Scientist: The target is a nucleotide modification associated domain-containing protein from Bacillales, and the design is a 63-residue minibinder.

Target sequence: MKTQDEWIQMVGQEVIELLKRKNADYGDAFAKRYEKHGILSAFIRMEDKWLRLDNLLSGHKAKVTDESVYDTVFDFVGYGILTLIELLKERERESE

Starting design: MRRIKMTKEELKEFMSKAKKFMIALKELISEDDDDDFGEKVDNLLEAFYDILEFFFDLFEENE

Modelled complex:
């Protein structure tokens, strides 16, 4: 039976590996857009992924594949983590 | 990460949790309110934790 900390470590490591595979360039581009446009840029990126899932779910069943769904879900989670990183940096700076 | 297979019902549940996160994120886009910023960030973290909990449950069931 895994503890909560062990679950967090396992899932967190898989998300880290996903971000590395998908692209350090996407992370850099995300940070640059966030610096320019703030939270709205993060919201738009995540909304694109959510809408893609909605399209896959309500479209014809032949387009719902394990690879497409997994890629889109993990992109959403990855962007969520990048967004939280920027917000937590802001919060930490304000408490100094 | 290609091992996890989601049913349509599980995908719908993920999307519902993901939408709650996006709604919470959108609230941070609104006007300045110094007292609410920290609370809005906490709400966002809780919504994201709900997404991660959903994934934890999927991994256990696929084990």
């Amino acid at each position: 039976m895994k503890t909560q900390d062990e679950w967090i470590q396992m899932v967190g490591q898989e998300v880290i590996e996903l971000l590395k595979r998908k692209n350090a360039d996407y992370g850099d581009a995300f940070a640059k857009r966030y610096e320019k446009h703030g939270i709205l840029s993060a919201f738009i990126r995540m909304e694109d992924k959510w809408l893609r899932l909605d399209n896959l779910l309500s479209g014809h069943k032949a387009k719902v594949t394990d690879e497409s769904v997994y890629d889109t879900v993990f992109d959403f989670v990855g962007y969520g983590i990048l967004t939280l990183i920027e917000l937590l940096k802001e919060r930490e700076r304000e408490s100094e | 990460m290609r091992r996890i297979k989601m049913t349509k019902e599980e995908l719908k549940e993920f999307m519902s949790k993901a939408k709650k996160f996006m709604i919470a994120l959108k609230e941070l886009i609104s006007e300045d309110d110094d007292d609410d910023f920290g609370e809005k960030v906490d709400n966002l973290l809780e919504a994201f934790y709900d997404i991660l909990e959903f994934f934890f449950d999927l991994f256990e069931e696929n084990e």

Where does the binder sit?

Colleague: Its two helices lie across a helical, largely hydrophobic surface. The first covers target Phe43, Trp50 and Phe76, and the second runs from target Leu84 toward Trp7. All structures and binding effects here are computed predictions, not experimental measurements. Each candidate is compared with its parent, the best design so far, and only improvements are carried forward.

Scientist: Give me a call on the binder replacements Lys5 to Leu, Ala18 to Gln and Met22 to Arg: keep, cut, or indifferent?

Colleague: Cut; predicted binding worsens sharply, and the binder cannot be placed reliably. In the parent, Lys5 touches target Asp66 and Tyr70, Ala18 faces target Phe76, and Met22 nestles among target Phe43, Met46, Trp50 and Phe76. Burying polar groups in that greasy patch is probably costly, though no replacement is isolated.

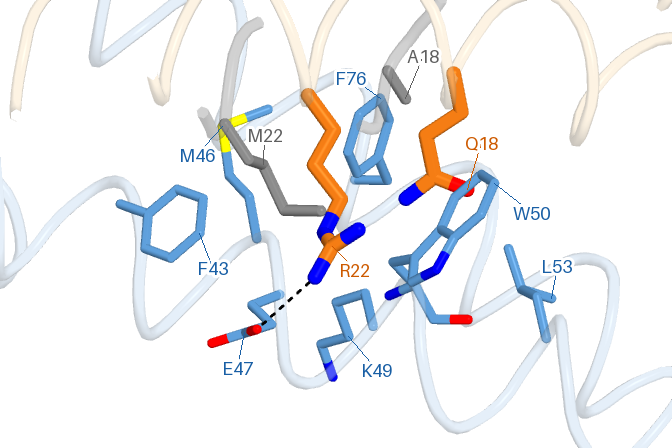
Met22 to Arg and Ala18 to Gln, with old side chains gray, new ones orange, and target residues including Phe43, Trp50 and Phe76 blue. In every panel, a dashed line is a polar contact in that particular model; the description keeps to bonds found in a majority of the models.

Scientist: Is binding gained or reduced with Met15 to Trp and Phe37 to Arg?

Colleague: Neither; it's predicted to be about unchanged. Trp15 keeps methionine's contacts and adds target Leu57, while Arg37 trades a graze of target Leu87 for a salt bridge to target Glu90. Some packing is lost elsewhere, perhaps offsetting these gains.

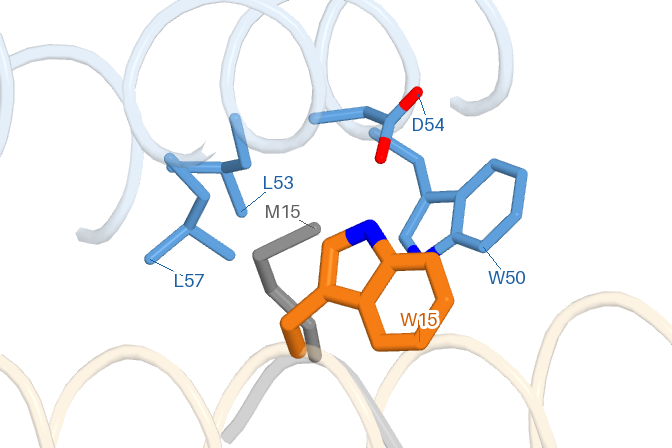
Met15 to Trp beside target Trp50, Leu53, Asp54 and Leu57.

Scientist: What is the expected binding outcome of Met6 to Trp and Lys8 to Gln?

Colleague: Probably unchanged binding. Met6 only brushes target Tyr70, whereas Trp6 rests against target Val69 and Val73. Gln8, like lysine, meets target Leu57. The extra loop packing brings no evident benefit.

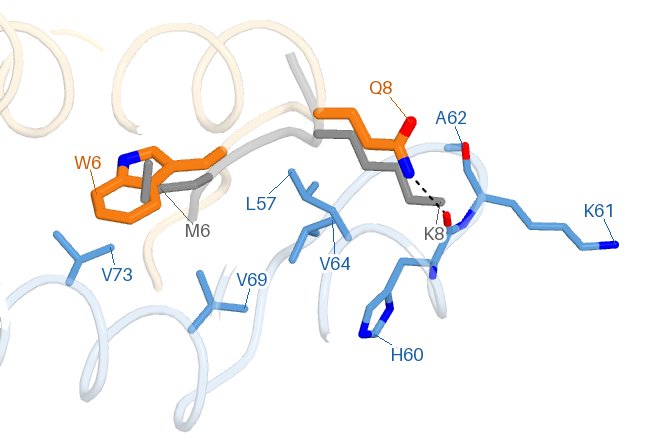
Met6 to Trp and Lys8 to Gln near target Leu57, Val69 and Val73.

Scientist: Describe the binding consequence of Phe37 to Met with Asp42 to Gly.

Colleague: None, as modelled. Position 37 shifts from skimming target Leu87 to skimming Arg91, and Gly42 loses aspartate's faint contact with that arginine. Such marginal contacts probably contribute little.

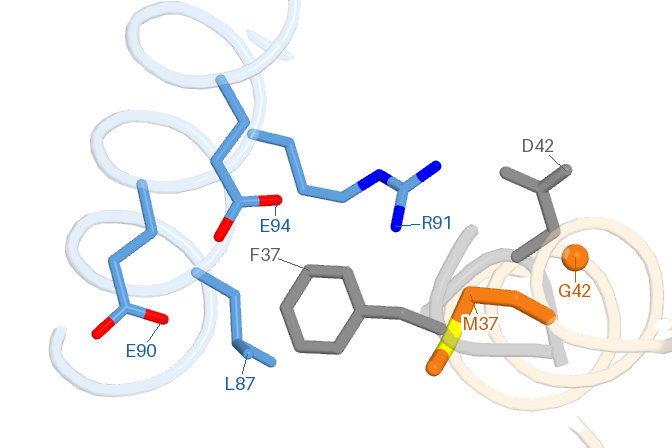
Phe37 to Met and Asp42 to Gly near target Leu87 and Arg91.

Scientist: Keep, cut, or indifferent on Val41 to Leu, Glu60 to Lys and Glu63 to Gln?

Colleague: Keep; predicted binding improves, making this the parent. Val41 hardly reaches target Arg91, but the longer leucine settles against both it and target Leu87. Lys60 and Gln63 meet target Trp7, which the glutamates scarcely engage. Better coverage at either end of the helix could be responsible.

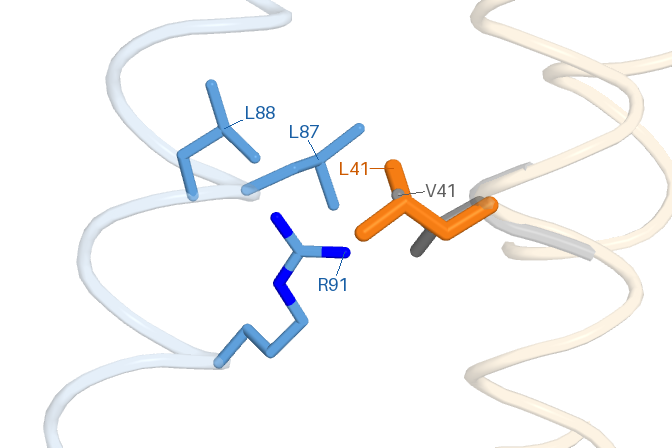
Val41 to Leu beside target Leu87, Leu88 and Arg91.

Scientist: Is binding gained or reduced with Met1 to Leu and Arg2 to Glu?

Colleague: Neither, by prediction. Position 1 moves from target Leu18 and Phe74 to target Met10 and Val11, staying beside Glu14. Glu2 loses arginine's backbone hydrogen bond to target Tyr70. The tail seems able to rearrange at little cost.

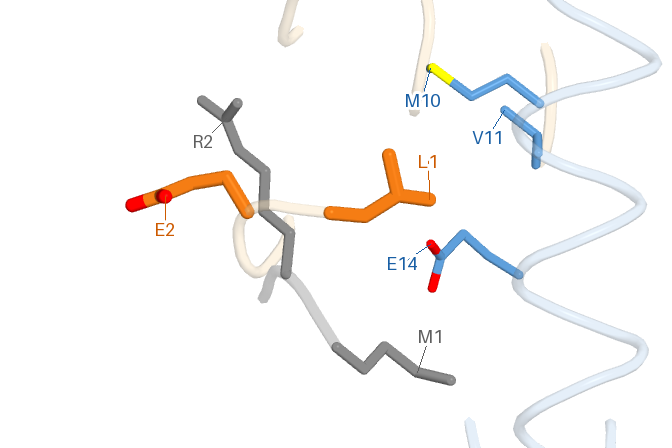
Met1 to Leu and Arg2 to Glu near target Met10, Val11 and Glu14, with the old binder overlaid on the new pose.

Scientist: What do you expect from Met6 to Ile and Leu25 to Pro?

Colleague: Probably greatly diminished binding, with no dependable bound arrangement. Met6 makes only glancing contacts, but Leu25 sits against target Ile39, Phe43 and Thr83. Proline is shorter and lacks the backbone hydrogen that helical bonding needs, so it is the likelier cause.

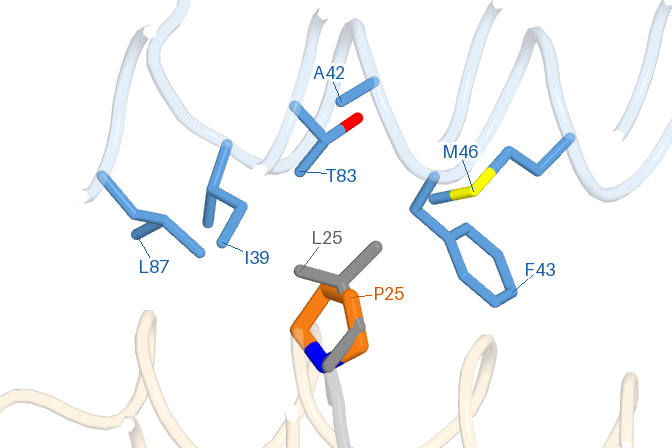
Leu25 to Pro among target Ile39, Phe43 and Thr83.

Scientist: What follows from Lys8 to Trp and Met22 to Phe?

Colleague: Decline, in predicted binding. Trp8 spreads beyond target Leu57 to His60 and Val64, and hydrogen bonds to the target's Lys63 backbone. Phe22 keeps methionine's neighbours. These contacts don't explain the drop, although binder Arg2 and Arg3 lose target Tyr70, and a rigid ring may fit position 22 less well than flexible methionine.

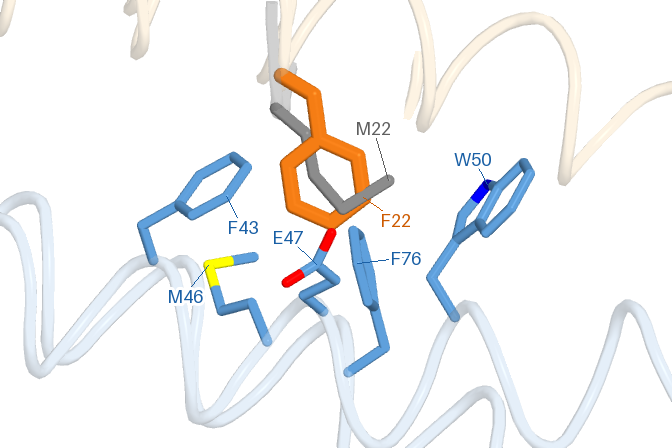
Met22 to Phe among target Phe43, Met46, Trp50 and Phe76.

Scientist: Give me a call on Arg3 to Gly and Phe59 to Lys.

Colleague: Indifferent; computed binding is flat. Gly3 gives up a salt bridge to target Glu67. Lys59 forms one with target Glu14 but loses the ring's contact with target Val11, so the changes may cancel.

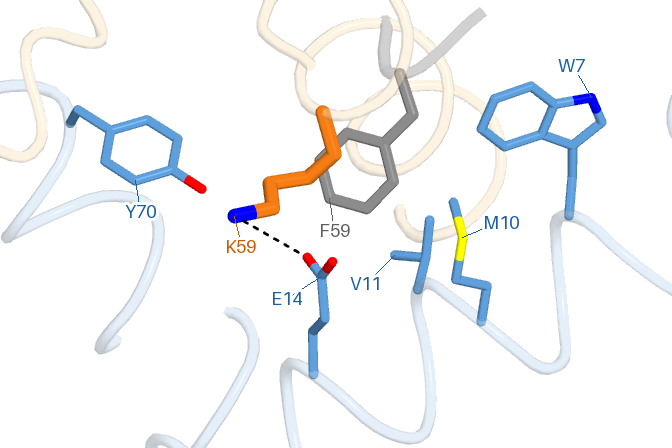
Phe59 to Lys near target Trp7, Val11 and Glu14.

Scientist: Is binding gained or reduced with Met15 to Leu, Leu28 to Val and Phe56 to Ile?

Colleague: Neither; the prediction holds level. Leu15 adds target Leu57, Val28 sits more firmly on target Leu87, and Ile56 reaches target Ile8 as well as Val11. All remain hydrophobic, which probably explains the tolerance.

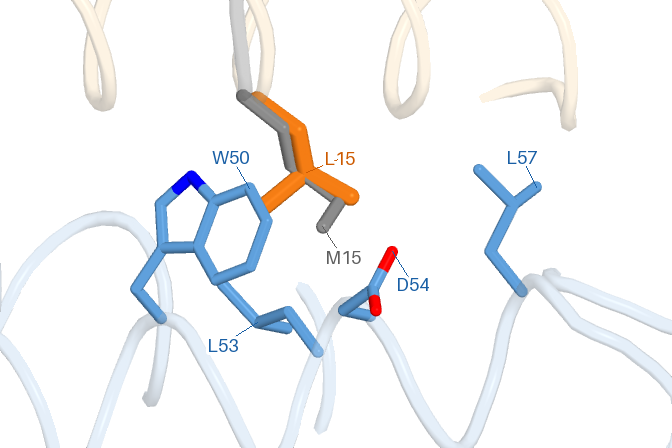
Met15 to Leu beside target Trp50, Leu53 and Leu57.

Scientist: What is the expected outcome of Arg3 to Met and Ala18 to Phe?

Colleague: Probably much weaker binding, and no trustworthy pose emerges. Methionine cannot keep Arg3's salt bridge to target Glu67, but the Gly3 candidate tolerates that loss. Suspicion falls on position 18, where alanine already meets target Phe76 and a ring may not fit.

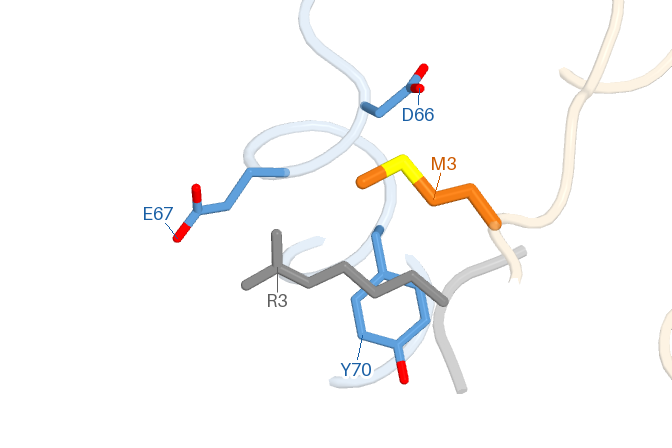
Arg3 to Met near target Asp66, Glu67 and Tyr70, with the candidate overlaid on the parent's pose.

Scientist: A verdict on Phe55 to Leu with Phe56 to Ala?

Colleague: Improvement, as predicted, and this becomes the parent. Leu55 keeps target Val73 and exchanges Val77 for Val11. Ala56 meets target Trp7 and Ile8 instead of Val11. Binder Phe48 also gains target Val77, and binder Tyr49 gains target Ile8. Less bulk may let the helix seat better, though neither replacement earns the credit alone.

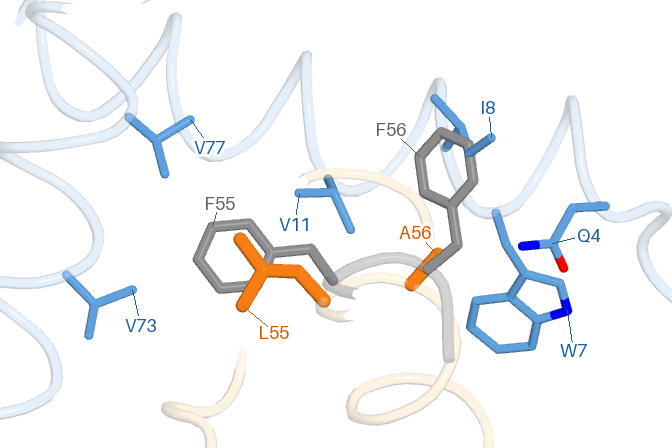
Phe55 to Leu and Phe56 to Ala near target Trp7, Ile8, Val11 and Val73.

Scientist: Keep, cut, or indifferent on Met1 to Ser and Phe14 to Trp?

Colleague: Indifferent; modelled binding is flat. Ser1 leaves target Met10 and only grazes Glu14. Trp14 retains target Leu53, Val73 and Phe76 while losing Val77, so this hydrophobic patch seems to accept either aromatic.

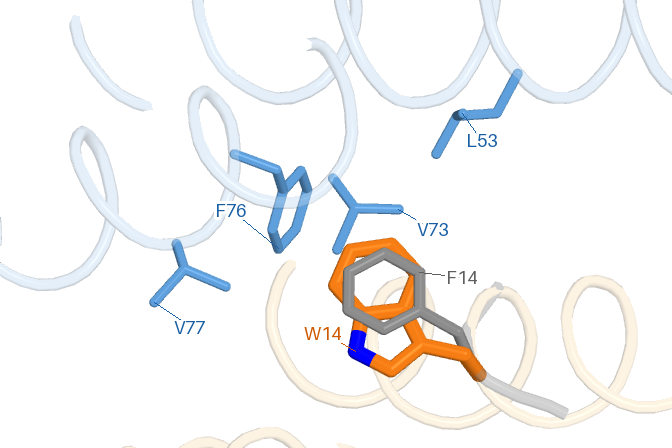
Phe14 to Trp among target Leu53, Val73, Phe76 and Val77.

Scientist: Is binding gained or reduced with Ala18 to Gly, Phe37 to Leu and Glu53 to Asp?

Colleague: Neither, according to the prediction. Gly18 loosens from target Phe76, and Leu37 from target Leu87 and Arg91, while Asp53 turns a faint contact with target Gln4 into hydrogen bonding. Shrinking position 18 appears easier than enlarging it.

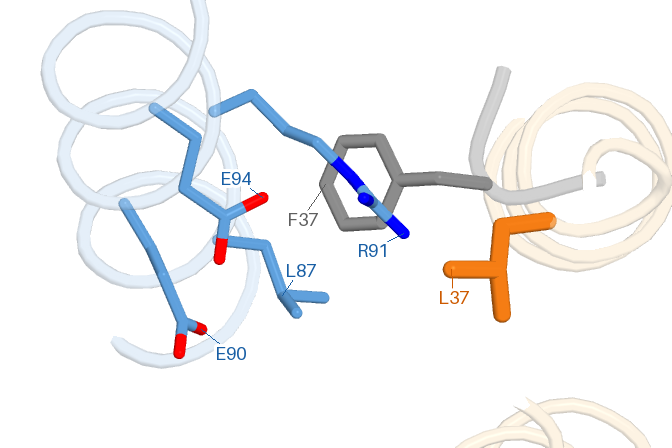
Phe37 to Leu near target Leu87, Glu90 and Arg91.

Scientist: What should I expect from Lys19 to Ser and Lys26 to Tyr?

Colleague: Probably unchanged binding. Ser19 still touches target Trp50, and Tyr26 still touches target Phe43. Neither contact appears to depend on lysine's charge.

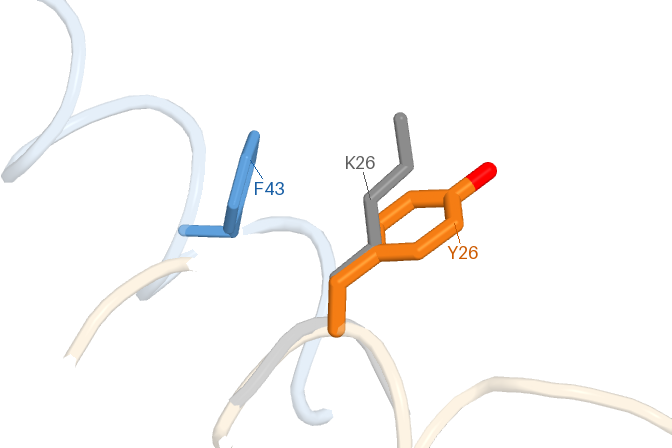
Lys26 to Tyr beside target Phe43.

Scientist: Describe the consequence of Arg3 to Gly and Lys19 to Gly.

Colleague: None is predicted. Gly3 abandons target Tyr70 and a salt bridge to target Asp71, and Gly19 scarcely reaches target Trp50. Both original side chains therefore look dispensable.

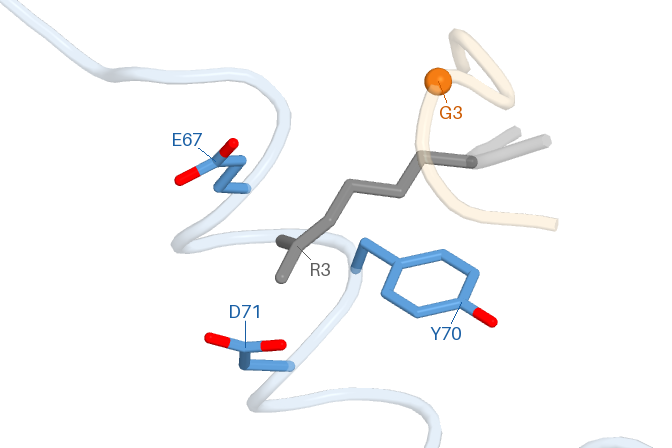
Arg3 to Gly near target Glu67, Tyr70 and Asp71.

Scientist: Your call on Met1 to Leu and Lys26 to Asn?

Colleague: Keep; computed binding improves, giving a new parent. Leu1 adds target Val11 to methionine's contacts with Met10 and Glu14, while Asn26 largely withdraws from target Phe43. The added hydrophobic contact may help, but Leu1 also makes it in the earlier, neutral pairing with Glu2, so the cause is unresolved.

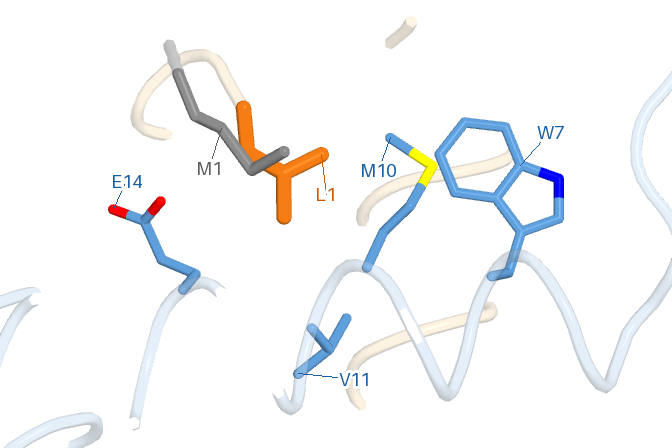
Met1 to Leu beside target Met10, Val11 and Glu14.

Scientist: Is binding gained or reduced with Arg3 to Gly and Phe48 to Gly?

Colleague: Reduced, in the prediction. Phe48 covers target Val77, Gly80, Ile81 and Leu84, and glycine holds none of them. Gly3 again loses its salt bridge, which other candidates tolerate, so the missing ring or a less stable helix is the likely cause.

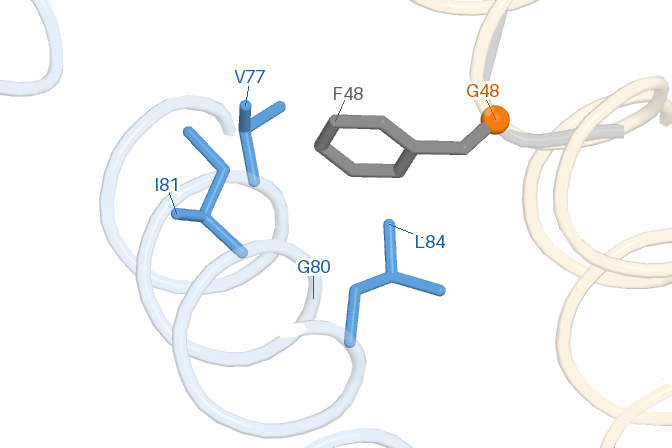
Phe48 to Gly opposite target Val77, Gly80, Ile81 and Leu84.

Scientist: What is the expected outcome of Lys19 to Asn, Leu55 to Glu and Ala56 to Gly?

Colleague: Probably diminished binding. Asn19 stays on target Trp50. Glu55 hydrogen bonds to target Tyr70, but leaves target Val73 and sets a charged side chain against Val11 and Val77. Gly56 gives up alanine's packing with target Trp7 and Ile8. Either the charge or the lost packing could hurt on this nonpolar surface.

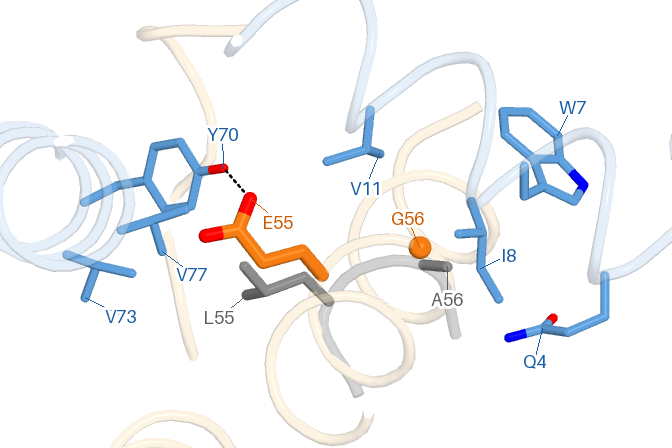
Leu55 to Glu and Ala56 to Gly near target Trp7, Val11, Tyr70 and Val77.

Scientist: Which design is best overall?

Colleague: The one carrying Met1 to Leu, Lys26 to Asn, Val41 to Leu, Phe55 to Leu, Phe56 to Ala, Glu60 to Lys and Glu63 to Gln. Its predicted binding is far better than the starting design's, and its interface is modelled with confidence.

Final design: LRRIKMTKEELKEFMSKAKKFMIALNELISEDDDDDFGEKLDNLLEAFYDILEFLADLFKENQ

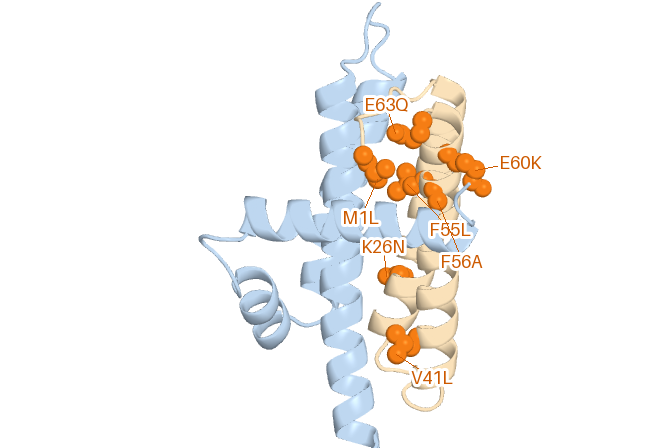
The final complex, with the target pale blue, the binder pale orange and side chains that differ from the start as orange spheres.

Scientist: So what does this target want from a binder?

Colleague: The predictions favor a continuous hydrophobic face with well-matched side chain sizes. On the binder's first helix, that means an aromatic at 14, a small residue at 18 opposite target Phe76, and flexible Met22 and aliphatic Leu25 around target Phe43. On the second, they favor Phe48 over target Gly80, Leu41 against target Leu87, and the compact Leu55 and Ala56 pair, with Lys60 and Gln63 beside target Trp7. These preferences are inferred from grouped replacements.

Binder positions 3, 15, 19 and 37 look permissive, and extra contacts or salt bridges need not improve predicted binding. The predictions argue against bulk at 18, charge at 22 or 55, proline within the first helix, and stripping away the ring at 48.